The target was a YdhG-like domain-containing protein from Flavobacteriaceae.

Target sequence: MNPAEDYILKKPQPWQSILLELRFIILSISEDVEESYKWSLPFYGAYKQMFCFLNFRKTYIDLGIPYGIHIKQHSQYLVDGENRKMLRSLRFHTLEDIDHAIVKAILTEAFQNLKQR

Starting minibinder sequence: GVTIEELKIFARDVAHDVKKFIKTHGLSQDLMDRVEYLISRAKNEDFKTKSEIDALFDAIKKLAQEANDAI

Backbone model:
Amino acid sequence: MNPAEDYILKKPQPWQSILLELRFIILSISEDVEESYKWSLPFYGAYKQMFCFLNFRKTYIDLGIPYGIHIKQHSQYLVDGENRKMLRSLRFHTLEDIDHAIVKAILTEAFQNLKQR
Amino acid sequence: GVTIEELKIFARDVAHDVKKFIKTHGLSQDLMDRVEYLISRAKNEDFKTKSEIDALFDAIKKLAQEANDAI
């Protein structure tokens, strides 16, 4: 059983569709991207490091980037939240909120940053 | 690899995200008090091992699920 996939498939619509679309984008970044399940959430990483995770927050889907403070491309779309030091988020309320090009650009930068840490 | 201090910062960031969710939805003071305690642990507690930090993450995630269930 893939627990990350199970997490996603158990969510009600429209959240399941949003999570599946985001998962598709994340896995398309590189052949090196690995999916795992940590702290009850799908996590995505490479080179023994993580660069993003998916989180259902009942009223939106959160795509979290642990070191999101370092993202320069399209940073105006990253939610800082309240009092978060490094973690940044993209947040989605509908499937139409997913701009494939913007999400892919941000995640590609987050992935590339793993190689420089 | 990732350091204990980096994991503490990440745990604190995740806990603050849960706090914002609780505030935004006007959830109970009990949930708010509990998330404040977890933030305090992430900030002030002296973690020696990854296993100790995992326990904190588990507590934060459990609280996040309770907050989701409250709406």

All structures and binding outcomes described here were computed, not measured.

## F21M

The first mutant carried F21M in helix 1 of the binder, where the phenylalanine had rested against target R57. The predicted consequence was much weaker binding, and the starting design remained the incumbent, the best design so far. The mutant could not be placed on the target with confidence. A flat ring may have supported the arginine in a way that flexible methionine could not.

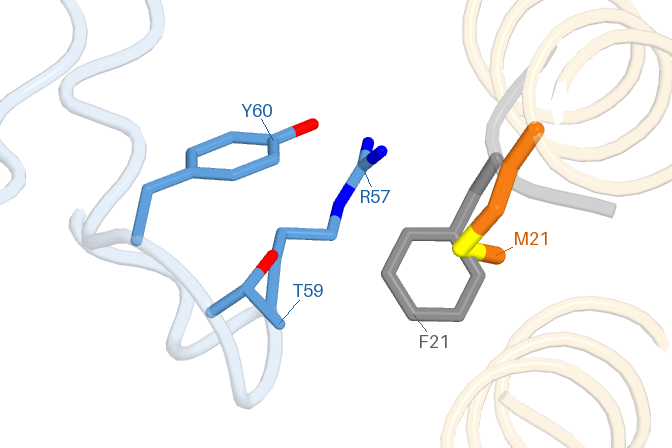
F21M beside target R57, T59 and Y60, with the old side chain in gray, the new one in orange and target residues in blue. The close-ups each come from a single predicted structure, whose polar contacts are dashed; the discussion ignores those that don't recur across predictions.

## F57E

F57E put a carboxylate in helix 3, replacing a ring that had leaned on target W39. This mutant was expected to lose much of the incumbent's affinity and was set aside. No reliable bound arrangement emerged. Holding a charge against the largely nonpolar indole probably cost too much in lost hydration.

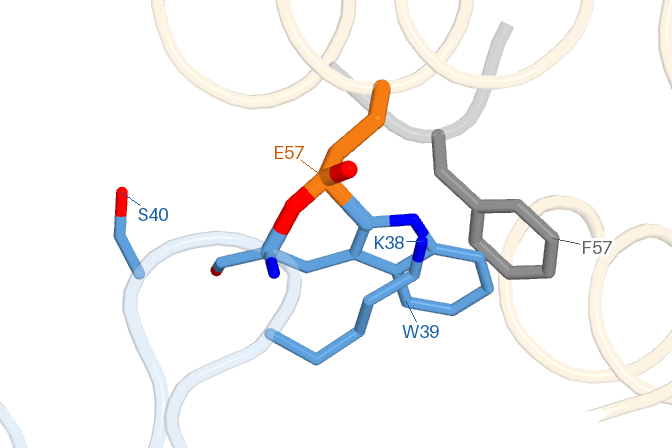
F57E with target K38, W39 and S40.

## K20Q

K20Q exchanged a helix 1 lysine, which had only grazed target E82, for a neutral amide. The model suggested that the change enhanced recognition of the target, and the mutant became the incumbent. Q20 lay against target G81 and formed a hydrogen bond with target R91. The amide likely suited this spot because it could accept a hydrogen bond from an arginine that would repel lysine.

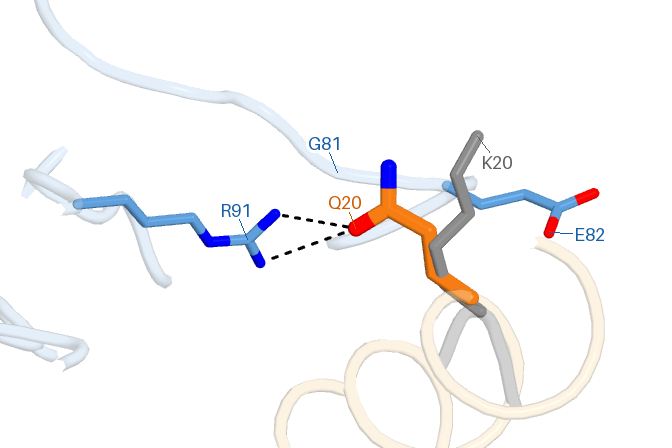
K20Q among target G81, E82 and R91.

## Q20A/D54S

Q20A/D54S shortened both the glutamine that reached target G81 and R91 and a helix 3 aspartate hydrogen-bonded to target W39. The computed verdict was reduced binding, so the incumbent stayed. A20 had no lasting contact, whereas S54 kept the bond to W39, and binder I71 shifted from target K58 to T59. The lost glutamine contacts were the likelier cause, although the two changes were not tested separately.

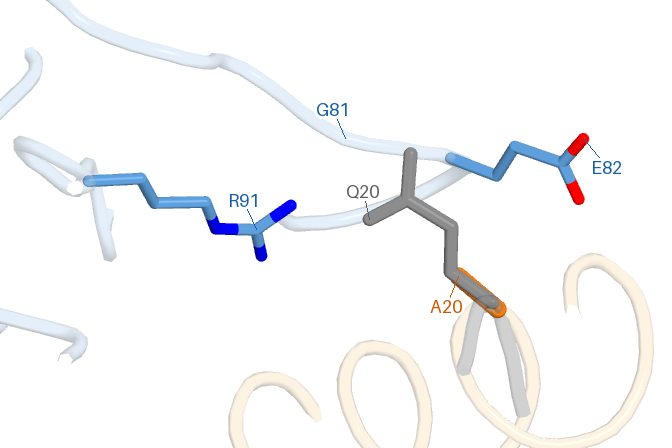
Q20A with target G81, E82 and R91.

## V14P

V14P placed proline within helix 1, where valine had made only glancing contact with target L87. The change made for a far worse predicted binder and was dropped. The model found no convincing complex. Proline lacks a backbone amide hydrogen and tends to kink helices, so it plausibly disturbed the segment that presented binder F10, D13 and D17 to the target.

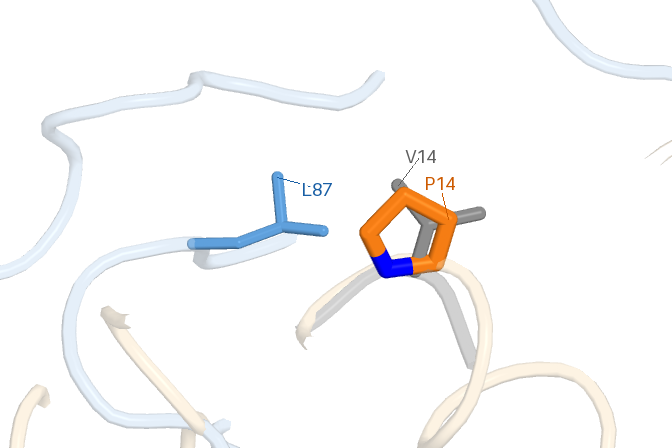
V14P near target L87, with the mutant laid onto the incumbent's pose.

## L7K

L7K introduced a charge in helix 1 in place of a leucine that had packed against target W39. Modelled binding worsened sharply as a consequence, and leucine was retained. K7 found no stable partner, although binder K61 now touched W39. As with F57E, the likely fault was the replacement of a hydrophobic neighbour of the tryptophan with a side chain that preferred water.

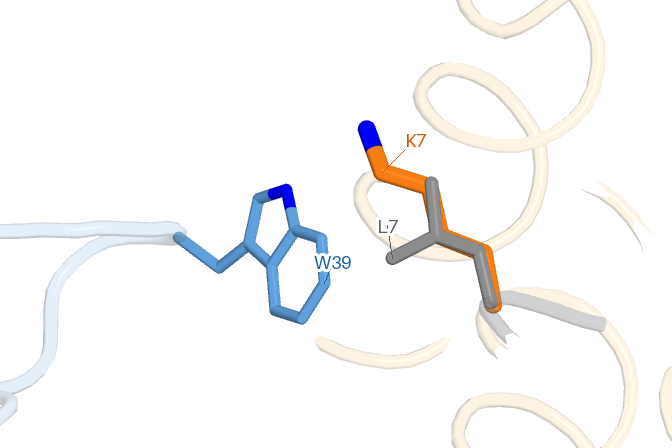
L7K and target W39.

## F10W/F21E

F10W/F21E altered two rings on helix 1. Binder F10 had nestled among target W39, F43, F53, P66 and L87, while F21 lay against target R57 and Y60 in the incumbent. The mutant was predicted to lose a great deal of affinity, and neither change was kept.

Of its predecessor's partners, W10 retained only W39 and P66. E21 formed a salt bridge with R57 and a hydrogen bond with Y60, but binder Q20 lost its bond to target R91, and binder H25 parted from target T59. Tryptophan may have been too bulky for the hydrophobic pocket, though removing the ring at position 21, already costly in F21M, could also have been responsible.

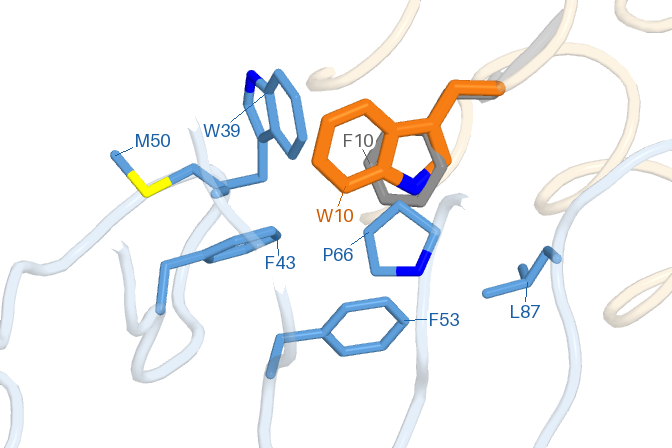
F10W amid target W39, F43, M50, F53, P66 and L87.

## F57I

F57I replaced the helix 3 ring that lay on target W39 with a branched aliphatic side chain. The model indicated enhanced recognition, and this mutant took over as the incumbent. I57 still packed against W39, while binder F10 lost touch with target L87. These contacts did not explain the gain. Isoleucine perhaps fitted the indole more comfortably while preserving the nonpolar character that glutamate had lacked.

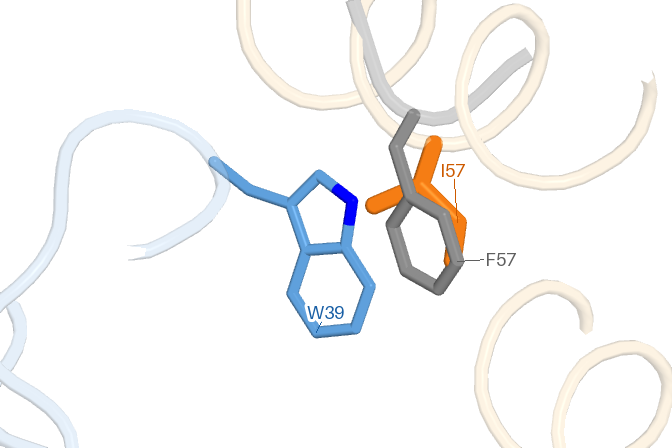
F57I next to target W39.

## K61F

K61F put an aromatic ring one turn further along helix 3, where lysine had rested on target L41. The verdict was greatly improved predicted binding, and the change joined K20Q and F57I in the incumbent.

F61 kept the contact with L41 and reached target W39, F43 and F53, the aromatic cluster also engaged by binder F10. Elsewhere, F10 added target M50, and new hydrogen bonds involving backbone atoms linked binder D54 to target W39 and binder N68 to target K58. Binder Q20 and H25 gave up their bonds to target R91 and T59, respectively, and binder F21 left target Y60. Covering the hydrophobic cluster with a ring in place of a charged chain probably outweighed those losses.

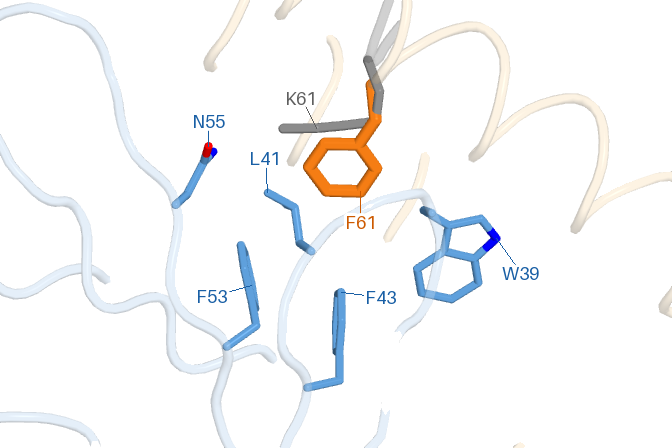
K61F with target W39, L41, F43, F53 and N55.

## Q20N

Q20N trimmed a methylene from the helix 1 glutamine, which by now lay against target E82. It made for an essentially unchanged binder in the predictions, and glutamine stayed. N20 only brushed E82. With the bond to target R91 already absent from the incumbent, a shorter amide presumably had little to lose.

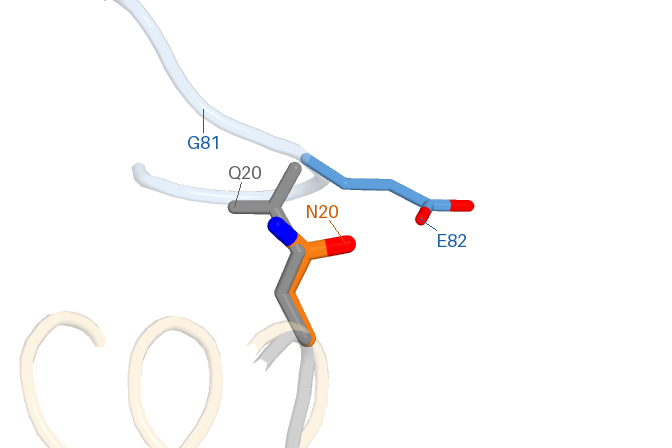
Q20N beside target G81 and E82.

## H16Q

H16Q replaced a helix 1 histidine that had packed against target N83. Computed binding held at about the same level, and the incumbent stood. Q16 met the same asparagine, suggesting that this contact could be supplied by another polar side chain of similar reach.

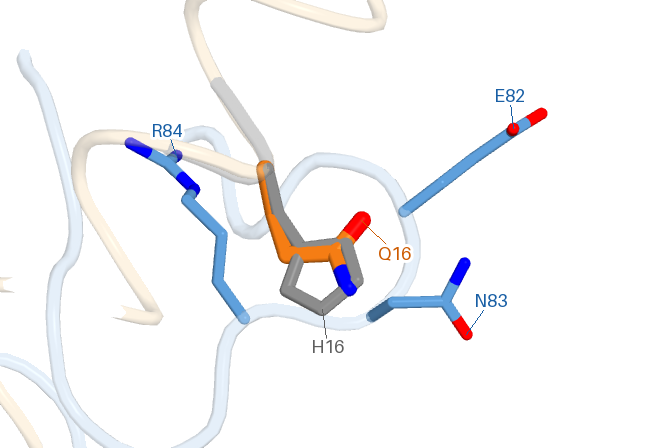
H16Q alongside target E82, N83 and R84.

## Y37D

Y37D changed a helix 2 tyrosine that had no persistent contact with the target. The mutant was expected to keep roughly the incumbent's affinity and was not adopted. D37 likewise stayed clear of the target, which probably explained why so large a shift in size and charge mattered so little.

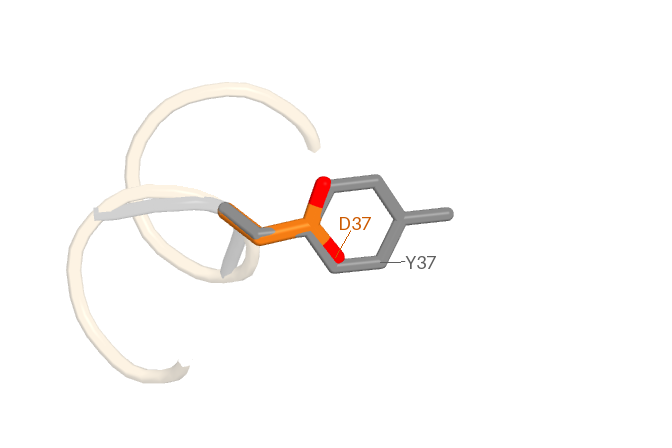
Y37D, with no target residue near enough to be drawn.

## F10M/D54N

F10M/D54N combined changes in helices 1 and 3. Binder F10 had touched target W39, F43, M50, F53 and P66, while D54 had both packed against and hydrogen-bonded to target W39. The model suggested that the pair severely hindered recognition, and it was discarded.

M10 held on to W39, M50 and P66 but missed F43 and F53. N54 scarcely reached W39, while binder N68 gained a backbone hydrogen bond to target K58. The same two target phenylalanines had been lost by W10, hinting that phenylalanine fitted this pocket particularly well. The loosened hold at position 54 may nevertheless have shared the blame.

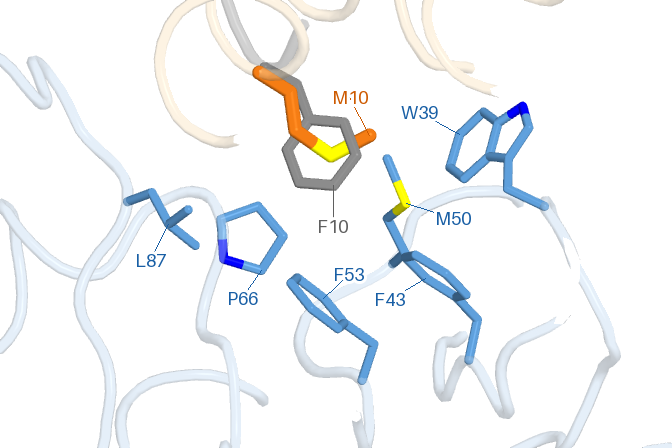
F10M among target W39, F43, M50, F53, P66 and L87.

## Q20M

Q20M swapped the helix 1 amide lying against target E82 for a nonpolar thioether. The modelled verdict was little change in binding, so the incumbent remained. M20 also rested on E82, although binder K23 lost its salt bridge to that residue. In this background, neither the amide nor the nearby ion pair seemed to contribute much.

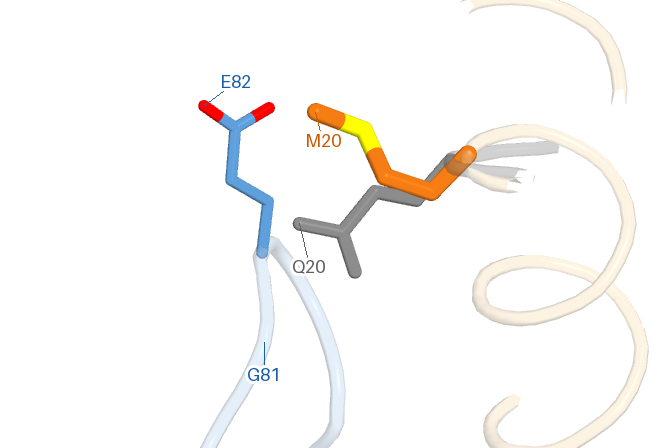
Q20M near target G81 and E82.

## D54S/A64N

D54S/A64N made two changes in helix 3, at the aspartate that packed and hydrogen-bonded against target W39 and at an alanine with no regular target partner. Together they made for a better predicted binder, and both entered the incumbent.

S54 preserved the side-chain and backbone hydrogen bonding to W39, and N64 formed new hydrogen bonds with target N55 and R57. Binder E6 came to rest on target Y67 and binder H25 rejoined target T59, while binder N68 lost its bond to the backbone of target F56. Extending an amide toward polar residues beyond alanine's reach was a plausible source of the gain. Neither change was tried alone, however, so the credit belonged to the pair.

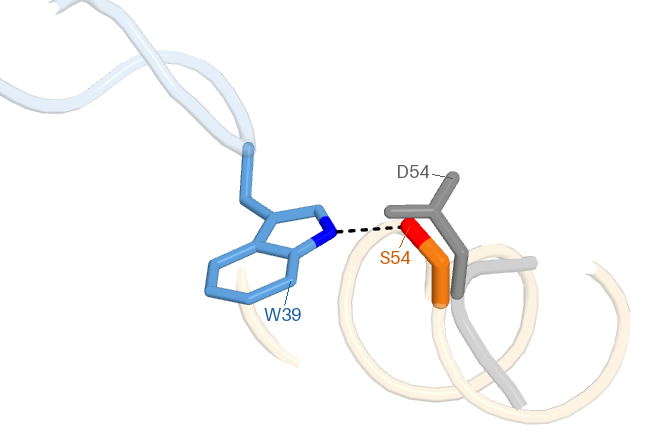
D54S beside target W39.

## G1H

G1H added a side chain at the binder's amino terminus, where glycine had skimmed target K48 and Q49. The consequence for predicted binding was negligible, and the change was not carried forward. H1 lay against K48, but a contact made from a presumably mobile chain end may have been worth little.

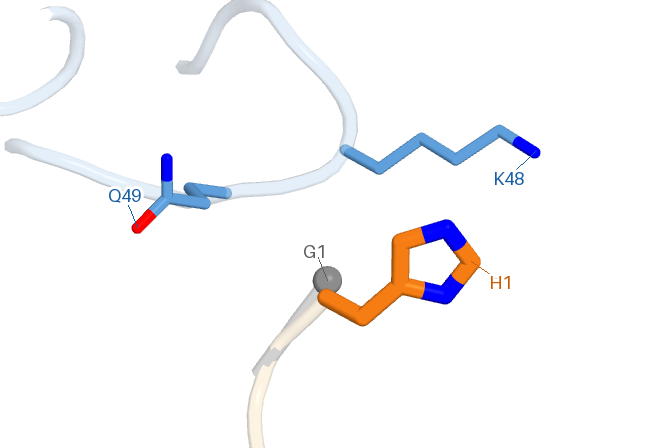
G1H with target K48 and Q49.

## I57R/I71V

I57R/I71V replaced the helix 3 isoleucine on target W39 and the terminal isoleucine, which had held target K58 through packing and a backbone hydrogen bond. The mutant was predicted to suffer a large loss of affinity, leaving the incumbent in place.

R57 of the binder still touched W39, and V71 touched K58 without the hydrogen bond. Binder F10 lost target W39 and F43, and binder E6 lost target Y67. New hydrogen bonds from binder D58 to target W39, and from binder N68 to target N55 and the F56 backbone, apparently did not compensate. A charge at position 57 may have unsettled the hydrophobic cluster, in keeping with F57E, though a contribution from I71V could not be excluded.

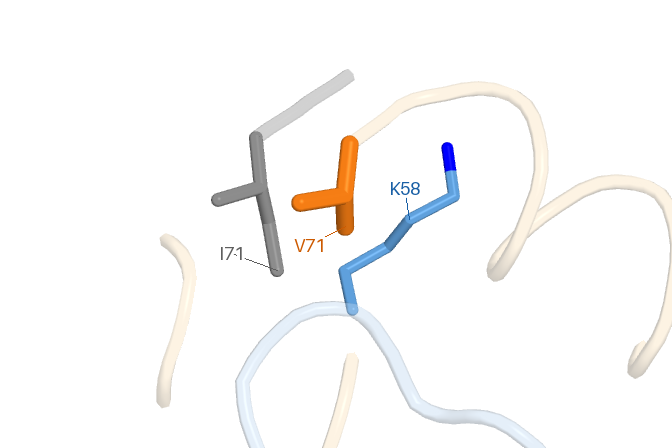
I71V and target K58.

## S54W

S54W put a bulky indole in place of the helix 3 serine that hydrogen-bonded to target W39. The model suggested little effect on recognition, and serine was retained. W54 kept the backbone hydrogen bond and traded the side-chain bond for packing against target K38 and W39, while binder E6 left target Y67. The added packing may have roughly balanced what was lost.

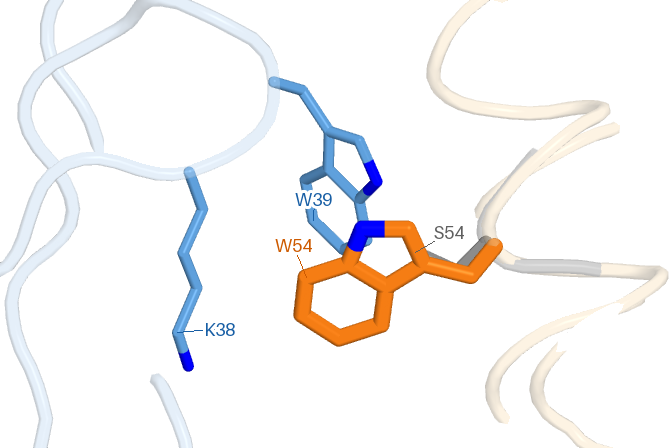
S54W next to target K38 and W39.

## D17I

D17I removed a helix 1 carboxylate that had formed salt bridges with target R57, R84 and R91, despite lying near the like charge of target D62. It made for a far worse binder in the model and was rejected. I17 packed against target R84 and L87, but the salt bridges were gone. So were the hydrogen bond from binder H25 to target T59 and the backbone bonds from binder D69 and I71 to target K58. Pairing with the arginines appeared to matter much more than relieving any repulsion from D62.

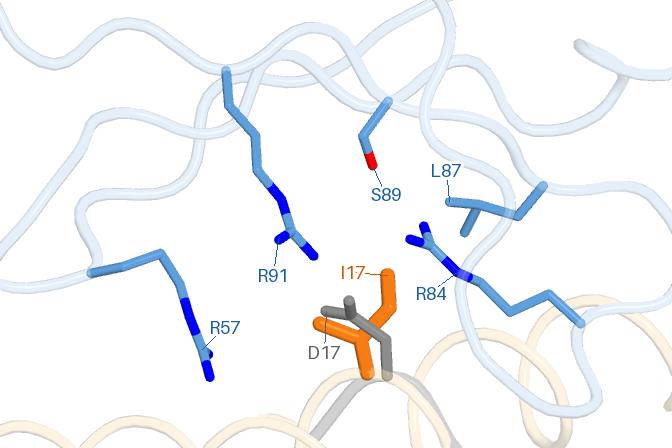
D17I among target R57, R84, L87, S89 and R91.

## The resulting design

The best design of the series carried K20Q/D54S/F57I/K61F/A64N and was predicted to bind far better than the starting sequence.

Final sequence: GVTIEELKIFARDVAHDVKQFIKTHGLSQDLMDRVEYLISRAKNEDFKTKSEISALIDAIFKLNQEANDAI

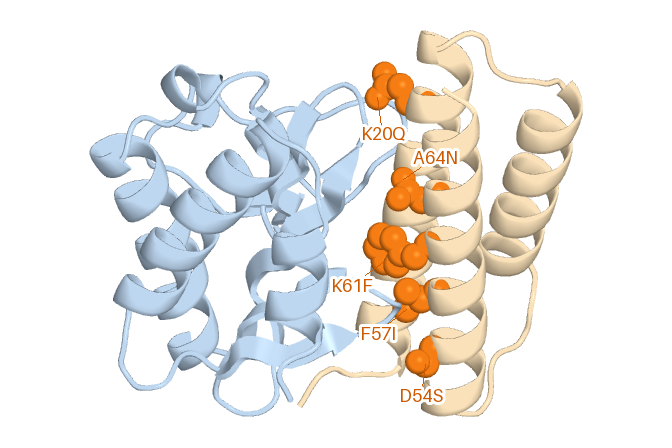
The whole final complex, with the target in pale blue, the binder in pale orange and the side chains that differ from the start as orange spheres.

The predictions favored a binder that covered the target's hydrophobic patch of W39, L41, F43 and F53 from both helix 1 and helix 3. Phenylalanine at binder position 61 gave the largest gain, isoleucine outperformed phenylalanine at 57, and leucine was much preferred to lysine at 7. Phenylalanine also appeared best at 10, although its replacements were tested only alongside other changes.

Next to this patch, the predictions favored a carboxylate at binder position 17, facing target R57, R84 and R91, and an aromatic ring at 21 against target R57. Serine at 54 and asparagine at 64 were favored as a pair, with hydrogen bonds to target W39 and to target N55 and R57, respectively. Binder D13 bonded to the backbone of target K85, M86 and L87, and the binder's carboxyl-terminal residues held target K58, but the worth of these contacts was not isolated. At binder position 20, glutamine was preferred to lysine, and other neutral side chains served about equally once F61 was present. Positions 1, 16, 37 and 54 each tolerated the single change tried there.

The changes to avoid, on these predictions, were charged side chains at binder positions 7 and 57, proline within helix 1, replacement of the phenylalanines at 10 and 21, and a nonpolar residue at 17, where the target's arginines converged.